Designing a minibinder against a gibberellin regulated protein

The starting design is a 77-residue minibinder whose two helices lie against a gibberellin regulated protein from Synechococcales, or possibly one domain of it. All structures and outcomes here come from computation, not experiment.

Target: MNRLTLVLVLLAAGCLASGTARAQDYDMFPSKAAAEQRAKELKCSGVFAMGKDWMPCQNFEAYQKAVSKEK

Starting design: SNHGHLSEEDKVVIIAIQILEIMIKILEKEIKILEKRLKELKKQGEKAAQEQNSVSMLIWLSEQQIKVNEDSIQILQ

Predicted starting complex, target first:
Amino acid sequence: MNRLTLVLVLLAAGCLASGTARAQDYDMFPSKAAAEQRAKELKCSGVFAMGKDWMPCQNFEAYQKAVSKEK
Amino acid sequence: SNHGHLSEEDKVVIIAIQILEIMIKILEKEIKILEKRLKELKKQGEKAAQEQNSVSMLIWLSEQQIKVNEDSIQILQ
């Protein structure tokens, strides 16, 4: 890939609110049960609503901590 | 390489880095606003739990975008 093409790709990623270069590792599930299963894998308790979806753990801060410990 | 002066391609790269740096500064300012809001929301306790979660996610998304921009700048340098 030439430099100008690289510049255009990186600018597009850098100016997008949710650009493709941000490989999001969010665990958002349309079902509560799926979030509960993920919480078990993360060794945290509970789930919480995020908009119309569910995320594992009791809150977002607990989720962040649990994901950081998984690796 | 050019004989001691910047090519047109080099000038485009410099401008791209400047744009990415400006976006990082904007995101840093937005994170500070969101962190202040989160601190206020935490004083409200569990009655504000949904908004606390949403604000925490926005902070994290903004931090991830800063990392993307920092990585992009490193690639271009």
């Amino acid at each position: 890939m030439n430099r100008l093409t690289l510049v255009l790709v990186l600018l597009a990623a850098g100016c997008l609110a949710s650009g493709t270069a941000r490989a999001q590792d969010y665990d958002m599930f349309p079902s509560k049960a799926a979030a509960e299963q993920r919480a078990k894998e993360l060794k945290c308790s509970g789930v919480f609503a995020m908009g119309k979806d569910w995320m594992p753990c009791q809150n977002f801060e607990a989720y962040q901590k649990a994901v950081s410990k998984e690796k | 390489s050019n004989h001691g002066h910047l090519s047109e391609e080099d000038k485009v790269v410099i401008i791209a880095i400047q744009i990415l740096e400006i976006m990082i500064k904007i995101l840093e300012k937005e994170i500070k606003i969101l962190e202040k809001r989160l601190k206020e929301l935490k004083k409200q306790g569990e009655k504000a739990a949904q908004e606390q979660n949403s604000v925490s996610m926005l902070i994290w998304l903004s931090e991830q975008q800063i990392k993307v921009n920092e990585d992009s700048i490193q690639i271009l340098q």

Both binder helices meet the target's largely hydrophobic N-terminal helix, from Arg3 to Gly14. The binder's second helix also covers a patch formed by target Tyr26, Met28, Met50 and Phe60.

1. What do the binder swaps Leu20→Phe, Gln64→Glu and Leu76→Val do together? Leu20, in the first helix, touches target Leu11 and Gly14. In the second, Gln64 has no lasting partner and Leu76 meets target Val7 and Leu10. Result: predicted binding is weaker. The mutant cannot be placed reliably, but resizing two leucines may spoil the fit against the target helix.

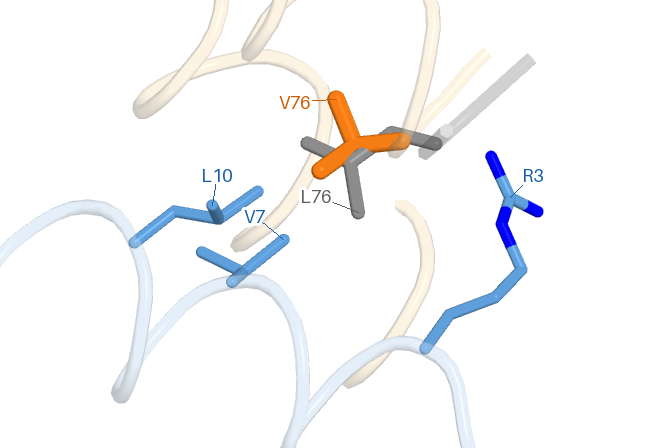
Leu76→Val near target Arg3, Val7 and Leu10, with the old side chain gray, the new one orange and target residues blue. In every panel, a dashed line is a polar contact in that particular model; the text goes by what most predictions agree on, which may be fewer bonds.

2. How does Leu20→Phe fare alongside Ile19→Thr and Ser72→Asn? Binder Ile19 and Leu20 share target Leu11, while Ser72 rests against target Leu10. Result: the mutant underperforms the starting design in silico. Its contacts are uncertain; a smaller, polar threonine could cover target Leu11 less well, though no swap is isolated.

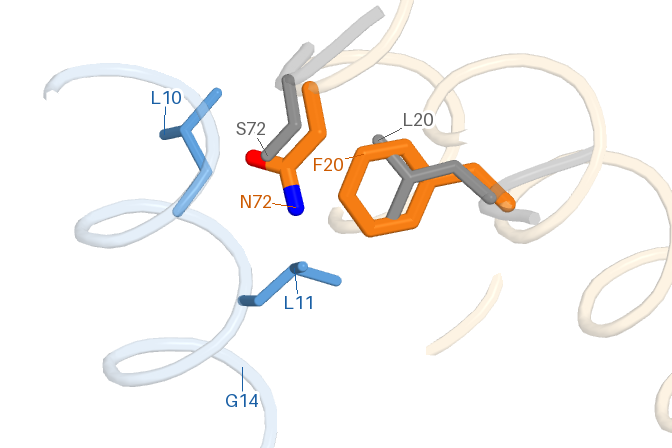
Leu20→Phe and Ser72→Asn with target Leu10, Leu11 and Gly14.

3. What about Leu20→Gly, Lys42→Asp and Ser72→Arg? Binder Leu20 and Ser72 face the target's N-terminal helix, and Lys42 forms a salt bridge with target Glu61. Result: predicted binding is much weaker, and no dependable arrangement emerges. Glycine removes a hydrophobic side chain, aspartate reverses a paired charge and arginine adds bulk, so any could contribute.

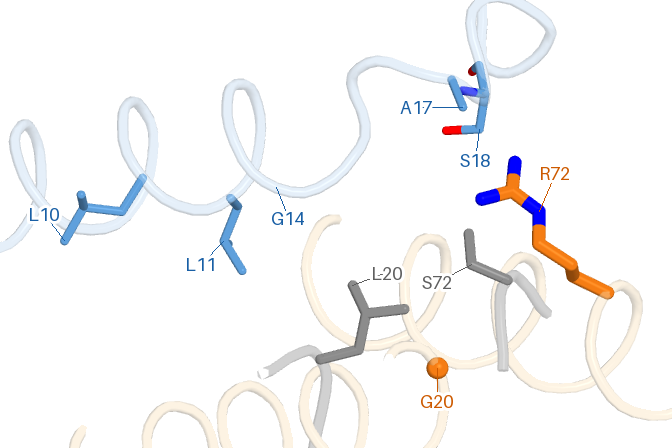
Ser72→Arg and Leu20→Gly with target Leu10, Leu11, Gly14, Ala17 and Ser18.

4. What follows from Leu61→Gln alone? This leucine, midway along the binder's second helix, leans on target Tyr26. Result: the swap is predicted to weaken binding greatly, leaving the binder's position unclear. In this design, nonpolar contact with the tyrosine ring seems to matter.

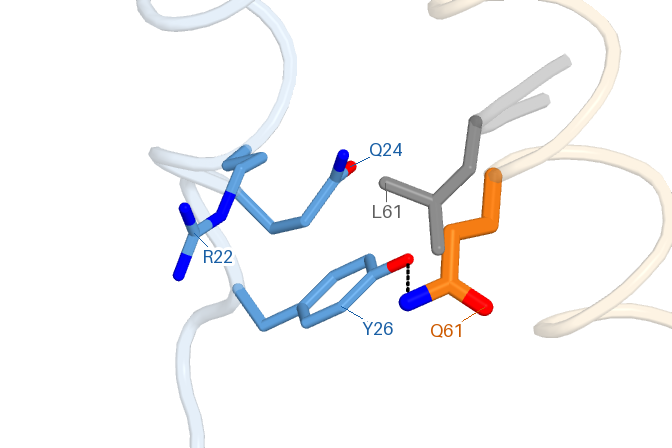
Leu61→Gln beside target Arg22, Gln24 and Tyr26.

5. Suppose the swaps are Ala16→Tyr, Asn53→Ile and Val68→Glu? Binder Ala16 touches target Leu11, and Val68 touches target Ala13. Binder Asn53 sits against target Phe48, Asn59 and Phe60, hydrogen bonding to the last one's backbone. Result: the mutant underperforms by a wide margin in silico, with no trustworthy placement. Crowding, a lost side-chain hydrogen bond and a charge against a nonpolar surface are all possible causes.

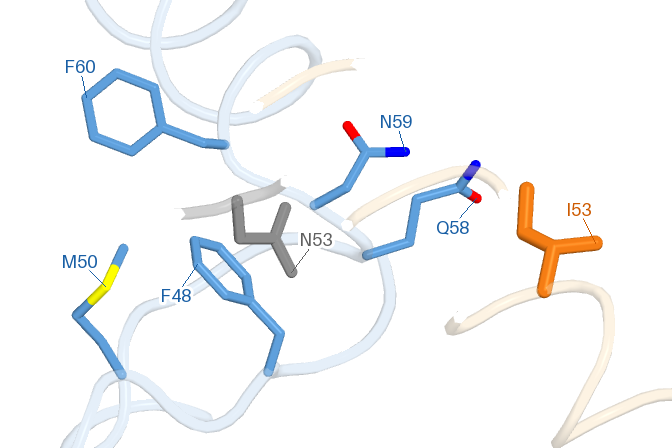
Asn53→Ile, laid onto the earlier design's pose, with target Phe48, Met50, Asn59 and Phe60.

6. How do Trp60→Phe, Ile75→Glu and Leu76→Ala compare? Binder Trp60 contacts target Tyr26, Phe60 and Gln64, while the binder's Ile75 and Leu76 together cover target Leu6, Val7 and Leu10. Result: predicted binding is far weaker. The geometry is unresolved, but stripping hydrophobic surface from both patches is a plausible reason.

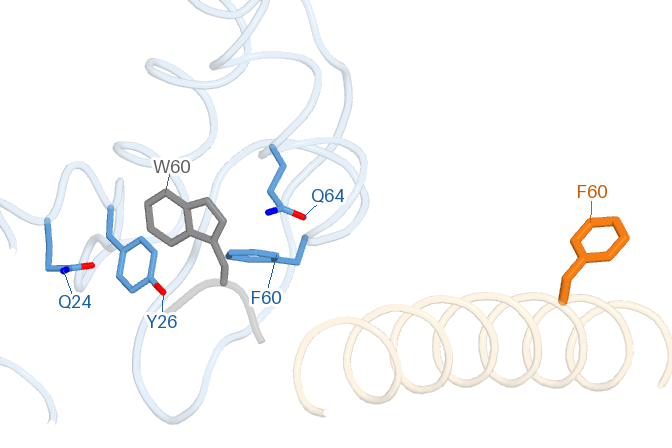
Trp60→Phe, superimposed on the earlier design's pose, with target Gln24, Tyr26, Phe60 and Gln64.

7. What comes of Glu9→Arg, Asn69→Asp and Leu76→Pro? Binder Glu9 lies against target Arg3, Asn69 hydrogen bonds to the backbone of target Gly14, and Leu76 covers target Val7 and Leu10. Result: the trio is predicted to weaken binding sharply. Without a reliable complex, the suspects come from chemistry: arginines repel each other, aspartate lacks asparagine's donor group, and proline disrupts helices.

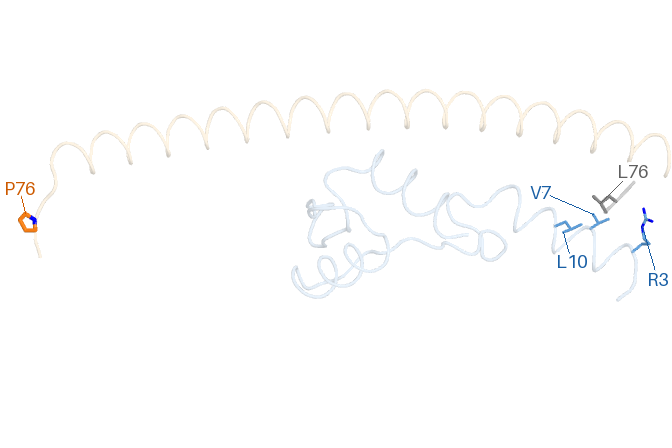
Leu76→Pro, laid onto the earlier design's pose, with target Arg3, Val7 and Leu10.

8. And Val12→Met with Leu20→Phe and Ile75→Val? Binder Val12 only grazes target Leu4 and Val7, Leu20 meets target Leu11 and Gly14, and Ile75 meets target Leu6 and Leu10. Result: this mutant underperforms in silico, and its placement is doubtful. Every mutant carrying Phe20 has lost ground, which suggests a poor fit for the ring, but each has other swaps too.

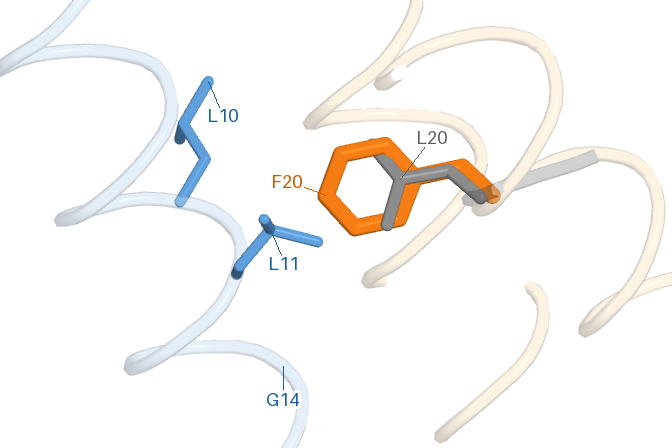
Leu20→Phe beside target Leu10, Leu11 and Gly14.

9. What does Leu76→Asp do by itself? The leucine sits near the binder's C-terminus, against target Val7 and Leu10. Result: predicted binding is much weaker, with no settled pose. A short, charged side chain probably cannot replace leucine on this oily surface.

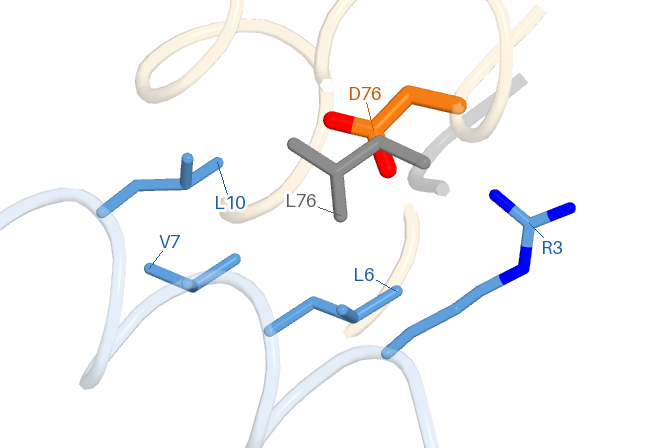
Leu76→Asp with target Arg3, Leu6, Val7 and Leu10.

10. What is the effect of Glu30→Asp? This glutamate in the binder's first helix has no regular target partner. Result: predicted binding is essentially unchanged, and the starting design remains the best design so far. The aspartate finds no partner either, which likely explains the tie.

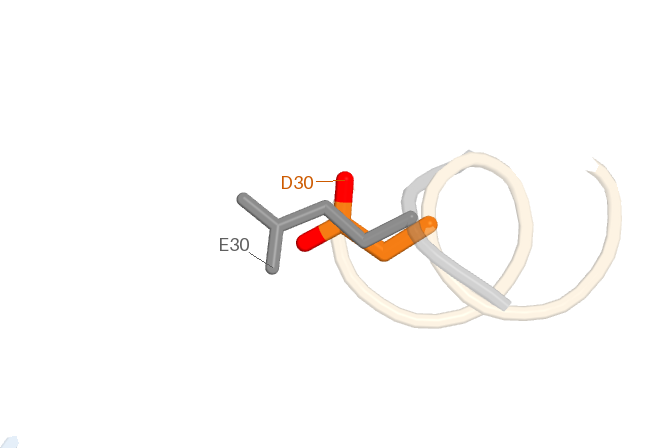
Glu30→Asp, with no target residue near enough to draw.

11. What happens with Gly4→Asp, Ser54→Phe and Leu61→Gln? Binder Gly4 is in a loop without lasting contacts, Ser54 in the second helix brushes target Met50, and Leu61 leans on target Tyr26. Result: the mutant outperforms the start in silico and becomes the best design so far. Asp4 stays free, Phe54 settles against target Met50, and Gln61 both touches and hydrogen bonds to target Tyr26. Since Leu61→Gln alone is so costly, context matters: perhaps the new ring anchors the helix so that glutamine can make its bond.

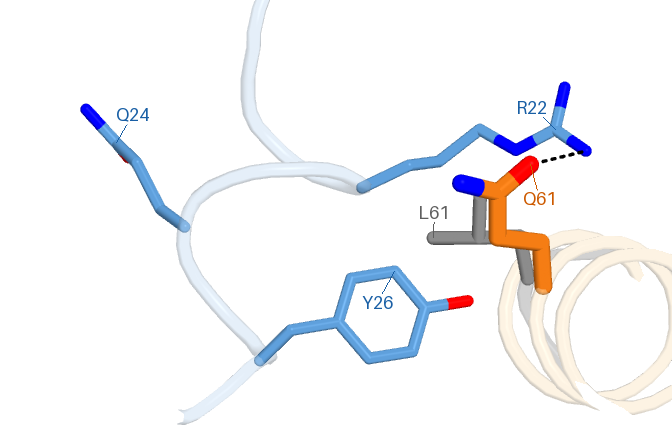
Leu61→Gln with target Arg22, Gln24 and Tyr26.

12. On that background, what do Glu30→Asp, Ile33→Glu and Trp60→Lys do? Binder Glu30 and Ile33 have no consistent partners, whereas Trp60 contacts target Tyr26, Phe60 and Gln64. Result: predicted binding is stronger, and all three swaps carry forward. The binder shifts, with Lys60 left unengaged. Asp30 forms a salt bridge with target Arg22 and lies against target Lys52, hydrogen bonding to its backbone. Binder Ile26, Glu33 and Leu34 now meet the target stretch from Met50 to Lys52. Meanwhile, binder Lys42 loses its salt bridge, Leu20 leaves target Gly14, and Asn53 leaves target Phe48. The first helix's new contacts apparently outweigh these losses. Glu30→Asp alone is neutral in the starting design, so its role probably depends on the shift.

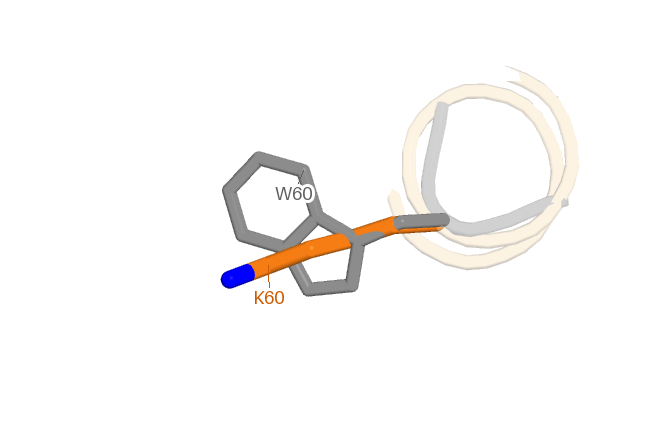
Trp60→Lys, with the old binder laid onto the new pose and no target residue close enough to draw.

13. Where do Glu9→Trp, Leu34→Met and Gln65→Tyr lead? Binder Glu9 now touches target Leu4, Leu34 covers target Met50 and Gly51, and Gln65 hydrogen bonds to the backbone of target Ala13. Result: in silico, the mutant falls far short of the best design so far. Trp9 meets target Arg3 and Leu4, Met34 merely skims target Arg22 and Gly51, and Tyr65 trades the hydrogen bond for contact with target Ala17 and Ser18. Binder Asp10 loses its salt bridge to target Arg3, Val13 leaves that same arginine, and Leu76 leaves target Val7. The aromatic contacts seemingly cannot repay these losses.

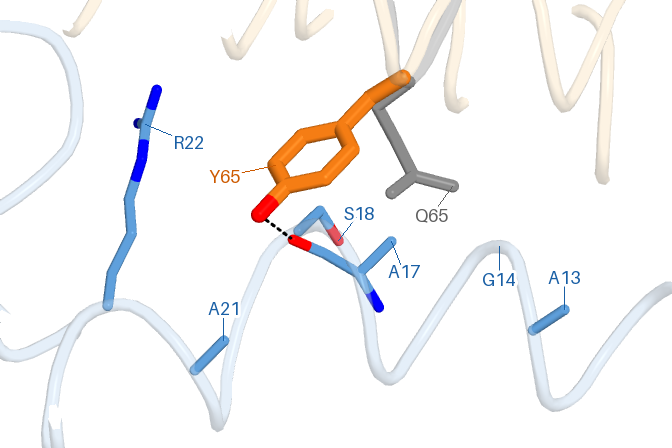
Gln65→Tyr with target Ala13, Gly14, Ala17, Ser18, Ala21 and Arg22.

14. How does His3→Phe fare? The histidine lies in the binder's N-terminal loop, without a persistent target contact. Result: predicted binding stays about level, and the swap is not kept. Phenylalanine is equally unengaged, so it presumably has nothing to add.

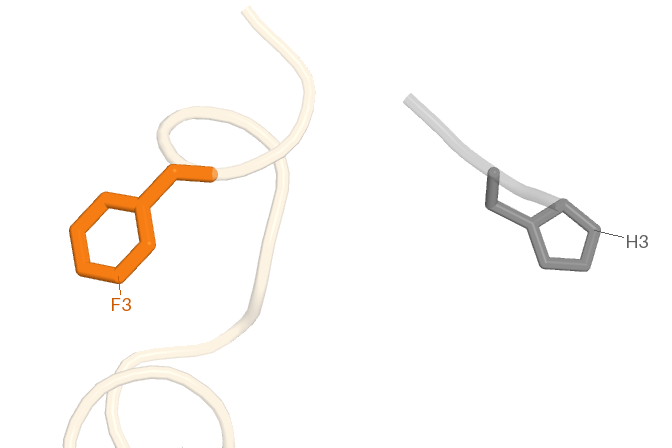
His3→Phe, with the old binder laid onto the new pose and no target residue within drawing range.

15. What about Ser62→Asn? This serine in the binder's second helix hydrogen bonds to target Arg22. Result: the swap is predicted to strengthen binding and is kept. Asn62 holds the same partner, and neighbouring Gln61 regains its hydrogen bond to target Tyr26, seen in mutant 11 but absent just before this swap. The longer side chain may let both bonds form comfortably.

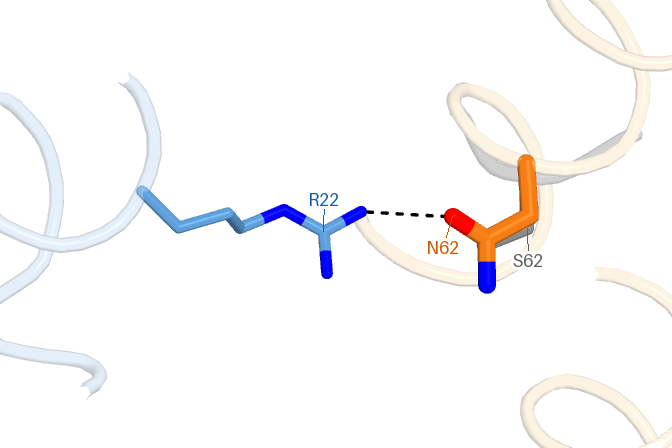
Ser62→Asn beside target Arg22.

16. What do Ser1→Asn, Asp30→Ile and Gln61→Ile bring? Binder Ser1 has no fixed partner, Asp30 pairs with target Arg22 and the backbone of target Lys52, and Gln61 hydrogen bonds to target Tyr26. Result: predicted binding is far weaker than for the best design so far. Asn1 stays free, Ile30 hardly reaches either partner, and Ile61 rests on the tyrosine without a hydrogen bond. Binder Glu33 replaces Ile26 against target Lys52, and Phe54 loses target Met28. The missing polar bonds are the likeliest cause, though the swaps cannot be separated.

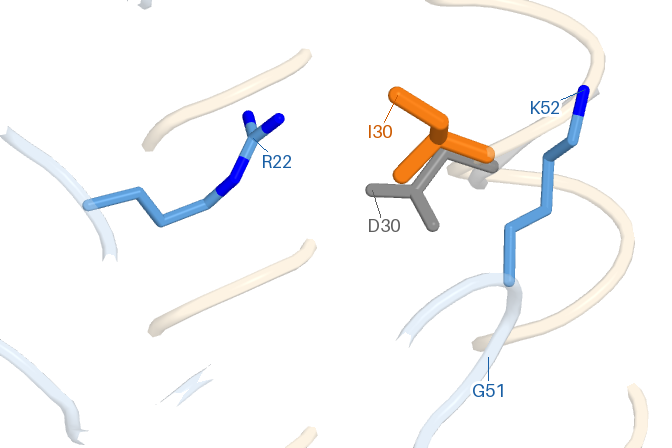
Asp30→Ile with target Arg22, Gly51 and Lys52.

The overall best is mutant 15, whose predicted binding is far stronger than the start's and whose interface is modelled with confidence. It carries Gly4→Asp, Glu30→Asp, Ile33→Glu, Ser54→Phe, Trp60→Lys, Leu61→Gln and Ser62→Asn.

Final design: SNHDHLSEEDKVVIIAIQILEIMIKILEKDIKELEKRLKELKKQGEKAAQEQNFVSMLIKQNEQQIKVNEDSIQILQ

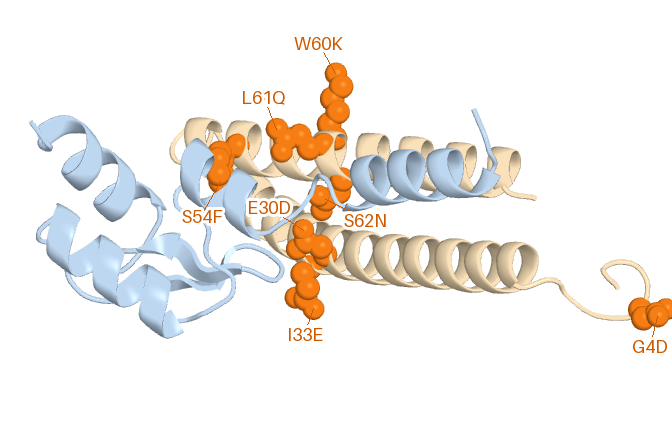
The whole final complex, with the target pale blue, the binder pale orange and side chains that differ from the start as orange spheres.

What, then, does this target want? Along its N-terminal helix, the predictions favor aliphatic side chains like the binder's Ala16, Ile19, Leu20, Val68, Ile75 and Leu76, with the amides of Gln65 and Asn69 bonding to the target backbone. Around target Met50 they favor hydrophobic cover from binder Leu34, Leu58 and the aromatic Phe54, which also reaches target Tyr26, Met28, Met55 and Phe60. Between these patches they favor polar partners: binder Asp30 and Asn62 for target Arg22, and Gln61 for target Tyr26, although that glutamine succeeds only in designs that also carry Asp4 and Phe54.

The predictions disfavor aspartate at binder position 76. With less certainty, because the swaps come in groups, they also disfavor resizing binder Leu20, putting charge or proline on the hydrophobic face, and exchanging the polar bonds of Asp30 or Gln65 for nonpolar or aromatic bulk.